Target, the CoA-binding domain-containing protein from Pseudomonadota: MTDQTSNKDLTAILTTNRRIALVGASAKPDRPSYGVMKFLLNHGYEVIPVNPTLAGTEIHGRRVVATLAEAAPFDMLDLFRRPTEVLAPVREAIQLGAKTIWMQLGVINEDAAHEAENAGLTVIMNRCPAIEIPRLHISGPTP

Starting nanobody, numbered sequentially along the chain: QVQLQESGGGLVQAGGSLRLSCAASGNISSNNFMGWYRQAPGKEREFVAAITGGGLTAYADSVKGRFTISRDNAKNTVYLQMNSLKPEDTAVYYCASNYYIYWGQGTQVTVSS

A model of the two together, with the target as the first chain:
């Protein structure tokens, strides 16, 4: 299912959501999460990388935390996980009071999206901020 | 490590066409996101076009309908076909890969009126 979020809505999300918990963080330069994290940091977002295996190390100078709870509070959950693996972190983000669930390119899970939307969260699927921010001329989050 | 080499720049008259190429080498991932940016004298580097590993494309409004990004995965090469060129398209065009982790050296495009 293609995400139908308007350019105006995408702009609002990307200008008001400053603190991002990034699940699926990687230190490998060939992984999308590595480049997208750097991009977000360069555009003024506060990005908390989450990866139990890498906990205690750093990616782009940011300390990796083991759990999503350690990244709280955050505005946006940014998911670099297989579609079959997103439901649990989405449910956790709902419990932690997130505003937005952002599923990256190739990540679509309608069940997780419906749960988040029913809980009042905004859901973006199959999109990448590293594409949308330049396309929409967004400078970064506003205060 | 990925190395990027742009080619195909040059001088062209307004209304003309050019095709830029960006060849990638090194540790290339099948999920390689690639894009084109440009920088005109005295201006900030701006987004032109991007293509994902799955073939999804995005364009800046200023080039939509005139420029086409494509890729040849067998050659690890992306192309930017630039038609109906205008003097305001004059810039150094940079190729980037892996969500802007790697950048090429740039190739000059000059569109004369």

All structures and changes in binding described here were computed, and none was observed experimentally.

## Mutant 1: F33S/Y100D

With F33S/Y100D, predicted affinity fell sharply. In the starting binder, Phe33 of CDR1 rested on target Ile131, while Tyr100 of CDR3 contacted target Phe39 and Ala130 and hydrogen-bonded to the Ala130 backbone. The mutant could not be placed reliably. Small polar or charged residues probably suited these hydrophobic partners poorly, although the two effects were not separated.

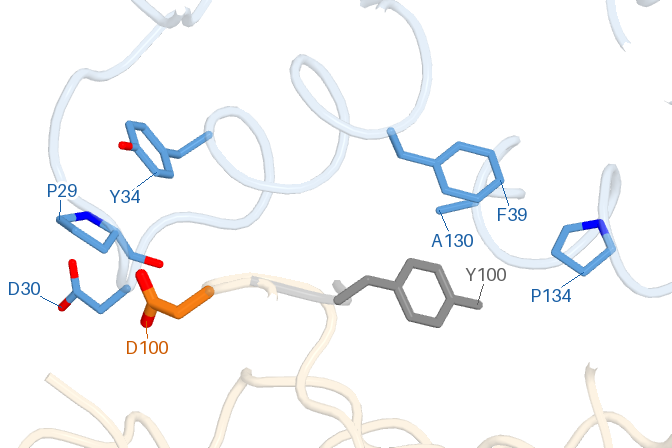
Y100D laid onto the earlier design's pose near target Phe39, Ala130 and Pro134, with the old side chain gray, the new one orange and target residues blue. These views use one predicted model apiece and draw its polar contacts as dashes; some don't hold up in repeat predictions, and the text doesn't count them.

## Mutant 2: S29T/N98L

S29T/N98L caused a large decrease in predicted affinity. Binder Ser29 in CDR1 had only grazed target Asp30, whereas Asn98 in CDR3 had hydrogen-bonded to the backbone of target Pro29. A leucine side chain cannot form such a bond, which may have contributed, but the mutant's binding position was too uncertain to tell.

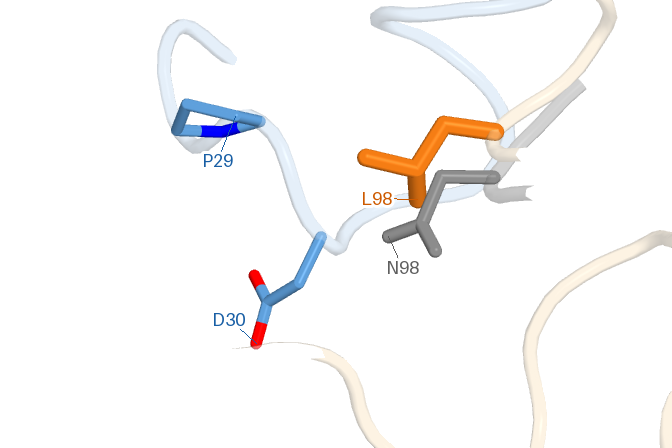
N98L beside target Pro29 and Asp30.

## Mutant 3: F33L/T52S

Predicted affinity rose with F33L/T52S, and this mutant became the incumbent, the best design so far. Binder Leu33 kept the contact with target Ile131 and added one with Ala130. In CDR2, Ser52 only brushed target Leu105, against which threonine had packed. Leucine may have fitted the helical surface better than a rigid ring, but neither mutation was tested alone.

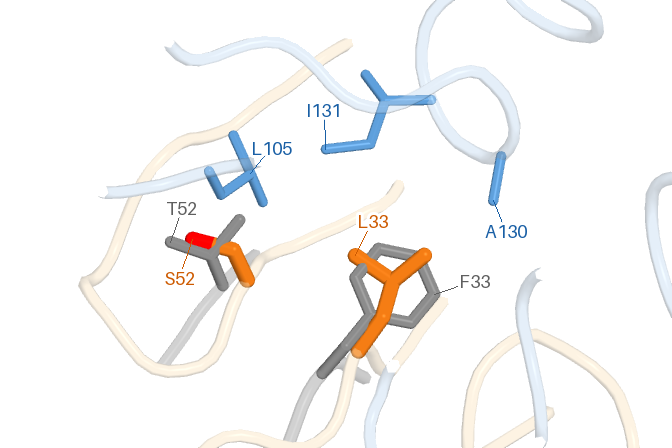
F33L/T52S with target Leu105, Ala130 and Ile131.

## Mutant 4: S29Q/Y99T

S29Q/Y99T lowered predicted affinity. Binder Gln29 gained packing and a hydrogen bond with target Asp30. In CDR3, however, Tyr99 had spanned target Pro32, Gly35, Val36 and Cys128, and the shorter threonine reached only Gly35 and Val36. The lost nonpolar coverage plausibly outweighed the new polar contact.

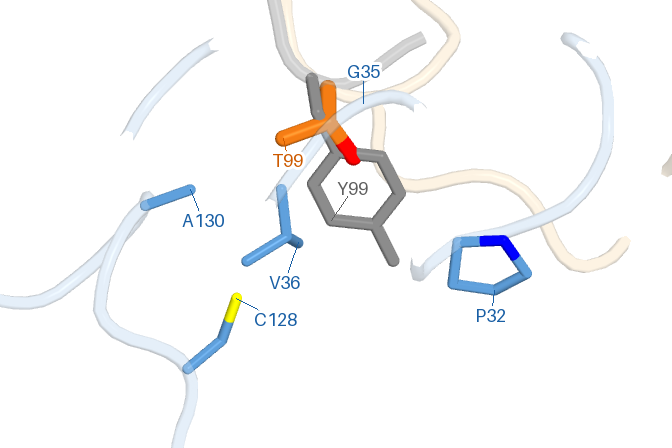
Y99T near target Pro32, Gly35, Val36 and Cys128.

## Mutant 5: Y100F

Y100F left predicted affinity essentially unchanged, and the incumbent was retained. Binder Phe100 still lay against target Phe39 and Ala130 but, lacking the hydroxyl, made no hydrogen bond to the Ala130 backbone. Elsewhere, binder Ser29 gained a hydrogen bond to the target Asp30 backbone, and framework Tyr37 met target Pro134. Either the original bond added little or these contacts compensated.

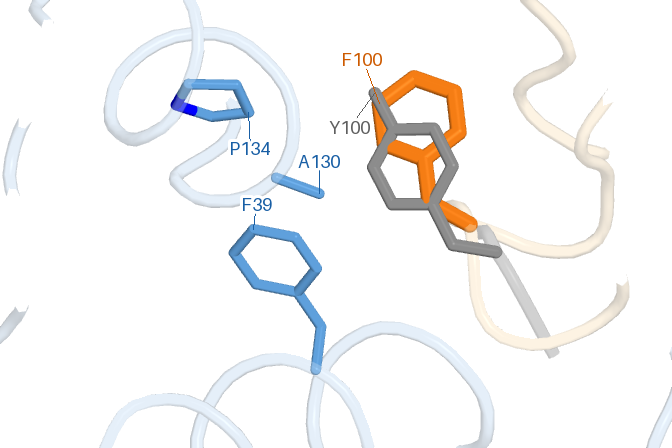
Y100F with target Phe39, Ala130 and Pro134.

## Mutant 6: Y102P

Predicted affinity fell steeply with Y102P. Binder Tyr102, at the end of CDR3, had made only marginal contact with target Pro29, too little to explain why the mutant had no dependable binding position. Proline restricts the backbone and lacks an amide hydrogen, so it may have distorted the loop carrying binder residues 98 to 101.

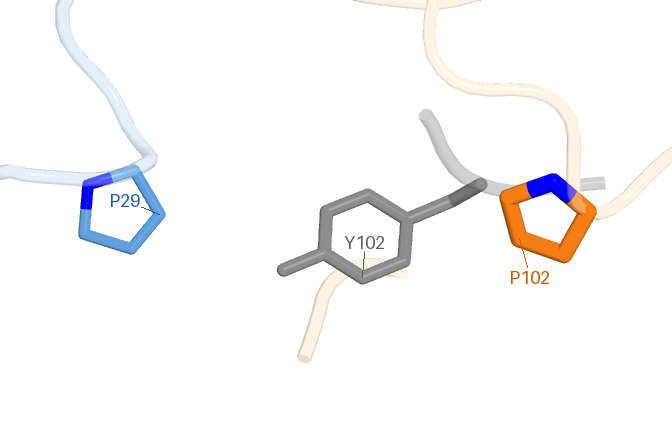
Y102P near target Pro29.

## Mutant 7: Y59L

Y59L made no appreciable difference to predicted affinity and was not carried forward. Both tyrosine and leucine at this CDR2 position only skimmed target Arg135, consistent with a peripheral site that did not need a ring.

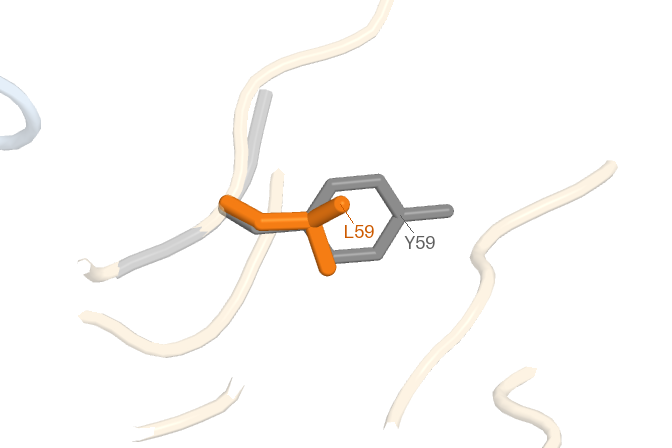
Y59L, with no target residue close enough to be drawn.

## Mutant 8: L33Y/Y59H

For L33Y/Y59H, predicted affinity decreased greatly. Binder Leu33 had sat against target Ala130 and Ile131, Tyr59 had scarcely reached target Arg135, and the mutant yielded no trustworthy complex. Since position 59 had tolerated leucine, a bulky, hydroxyl-bearing ring at 33 was the likelier cause, although His59 could not be excluded.

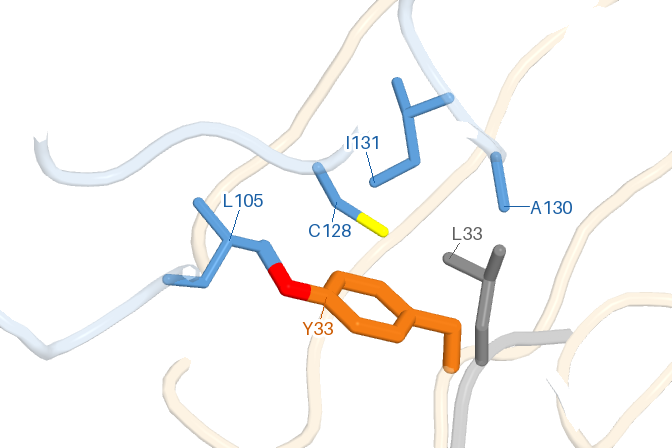
L33Y among target Leu105, Cys128, Ala130 and Ile131.

## Mutant 9: L56R

L56R increased predicted affinity and joined F33L/T52S in the incumbent. Binder Leu56 in CDR2 had lightly touched target Leu105 and Ile131, whereas arginine hydrogen-bonded to the backbone of Asn126 in a target loop. Its length and terminal hydrogen-bond donors probably turned a loosely used position into a specific contact.

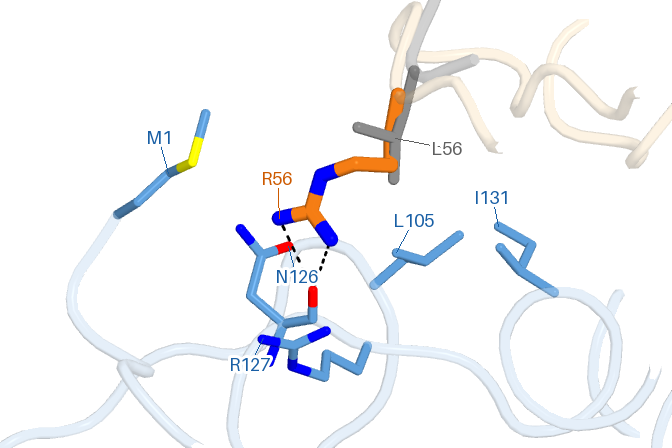
L56R with target Leu105, Asn126, Arg127 and Ile131.

## Mutant 10: L33T

A large fall in predicted affinity followed L33T. Binder Leu33 had packed against target Ala130 and Ile131, and with threonine no reliable complex was obtained. This single mutation isolated the importance of position 33. Threonine, shorter and more polar, presumably could not cover the hydrophobic patch as leucine or phenylalanine had.

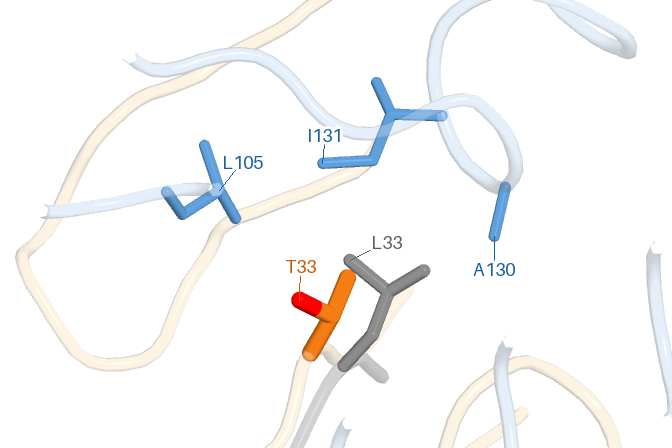
L33T near target Leu105, Ala130 and Ile131.

## Mutant 11: Y100W

With Y100W, predicted affinity rose, and the mutation was added to the incumbent. Binder Trp100 preserved the packing on target Phe39 and Ala130 and the hydrogen bond to the Ala130 backbone, but not the contact that tyrosine by then made with Pro134. Binder Ala50 gained contact with target Ile131, while binder Leu33 and Ala58 lost theirs with target Ala130 and Arg135, respectively. These shifts did not clearly explain the gain, though the indole may have offered a broader nonpolar face while still donating a hydrogen bond.

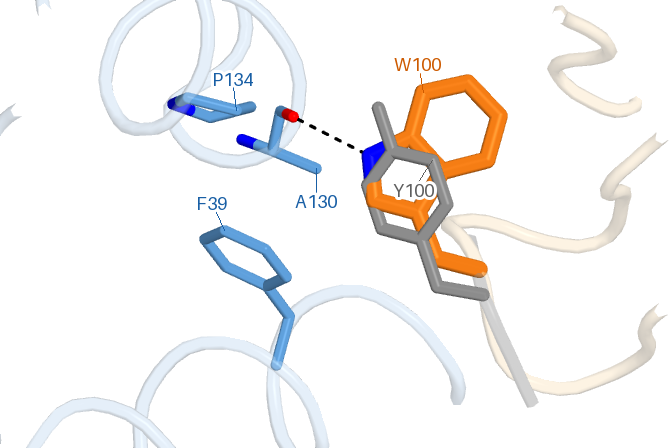
Y100W with target Phe39, Ala130 and Pro134.

## Mutant 12: I101Q

Predicted affinity held about level with I101Q, so the incumbent stood. Binder Ile101 in CDR3 had packed against target Tyr34 and Gly35, whereas glutamine made only glancing contact with these and Pro29. This packing apparently contributed little.

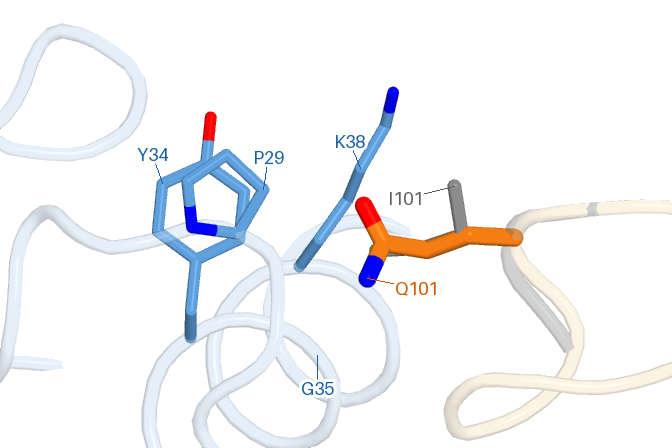
I101Q near target Pro29, Tyr34, Gly35 and Lys38.

## Mutant 13: Y99R

Y99R sharply decreased predicted affinity. Binder Arg99 contacted the same target residues as tyrosine had in the incumbent: Pro32, Gly35, Val36, Cys128 and Ala130. The contacts alone therefore did not account for the loss. A likely cost was placing a charged group in a largely nonpolar site with no acidic partner.

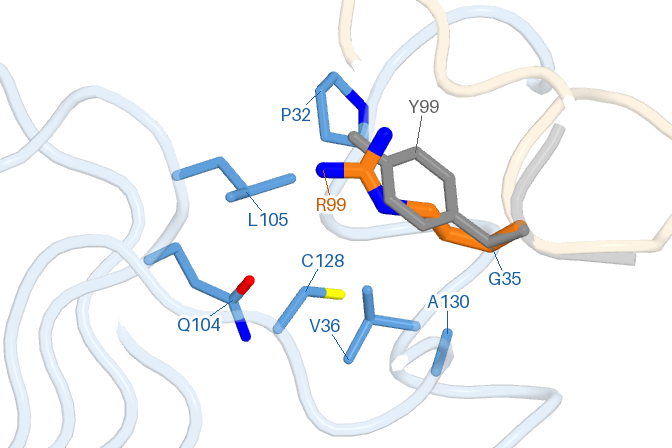
Y99R among target Pro32, Gly35, Val36, Cys128 and Ala130.

## Mutant 14: Y99F

After Y99F, predicted affinity was much the same, and the incumbent kept tyrosine. Binder Phe99 reproduced the contacts with target Pro32, Gly35, Val36, Cys128 and Ala130. Together with the threonine and arginine mutants, this suggested that the aromatic ring mattered and the hydroxyl was dispensable.

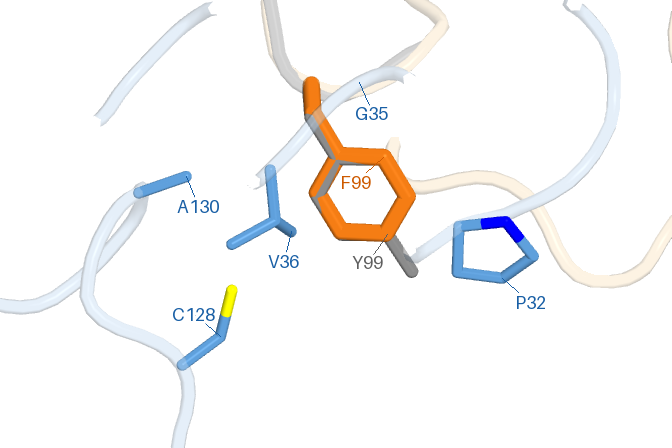
Y99F among target Pro32, Gly35, Val36, Cys128 and Ala130.

## Mutant 15: S29K/A50V

Predicted affinity fell with S29K/A50V. Binder Lys29 replaced serine's faint contact with packing and a salt bridge to target Asp30, but it also approached the like-charged target Arg31. In CDR2, Val50 rested on target Ile131, as alanine had. Repulsion at 29 or crowding at 50 could have been responsible.

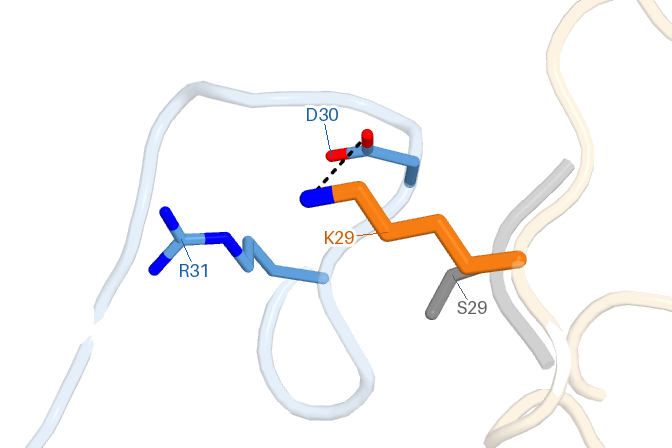
S29K beside target Asp30 and Arg31.

## Final design and interface requirements

The best design carried F33L/T52S/L56R/Y100W. Its predicted affinity was far higher than that of the starting nanobody, and its interface was modelled with confidence.

Final sequence: QVQLQESGGGLVQAGGSLRLSCAASGNISSNNLMGWYRQAPGKEREFVAAISGGGRTAYADSVKGRFTISRDNAKNTVYLQMNSLKPEDTAVYYCASNYWIYWGQGTQVTVSS

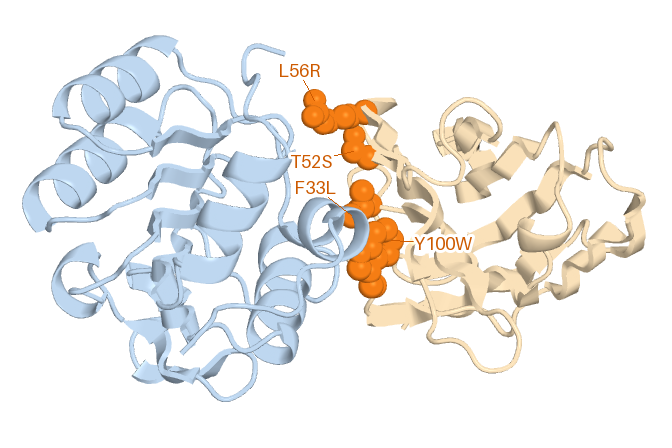
The final complex, with the target pale blue, the binder pale orange and side chains that differ from the start as orange spheres.

The predictions favored hydrophobic coverage of the target's helical surfaces, carried mainly by binder positions 33, 99 and 100. Position 33 suited a nonpolar residue against target Ile131, with leucine in the best design. Position 99 called for an uncharged aromatic ring over target Pro32, Gly35, Val36, Cys128 and Ala130. Position 100 did best with tryptophan, which packed on target Phe39 and hydrogen-bonded to the Ala130 backbone. Arginine was preferred at 56, where it reached the target Asn126 backbone despite the nearby positive charge of Arg127. Binder Tyr37, Phe47 and Ala50 added packing on target Ile131, Pro134 and Arg135, while positions 59 and 101 each tolerated a substitution.

The predictions argued against threonine at 33, arginine at 99 and proline at 102. With less certainty, because the mutations came in pairs, they also disfavored serine or tyrosine at 33, leucine at 98, threonine at 99 and aspartate at 100. New polar contacts from binder position 29 to target Asp30 appeared in several mutants, but never with a rise in predicted affinity.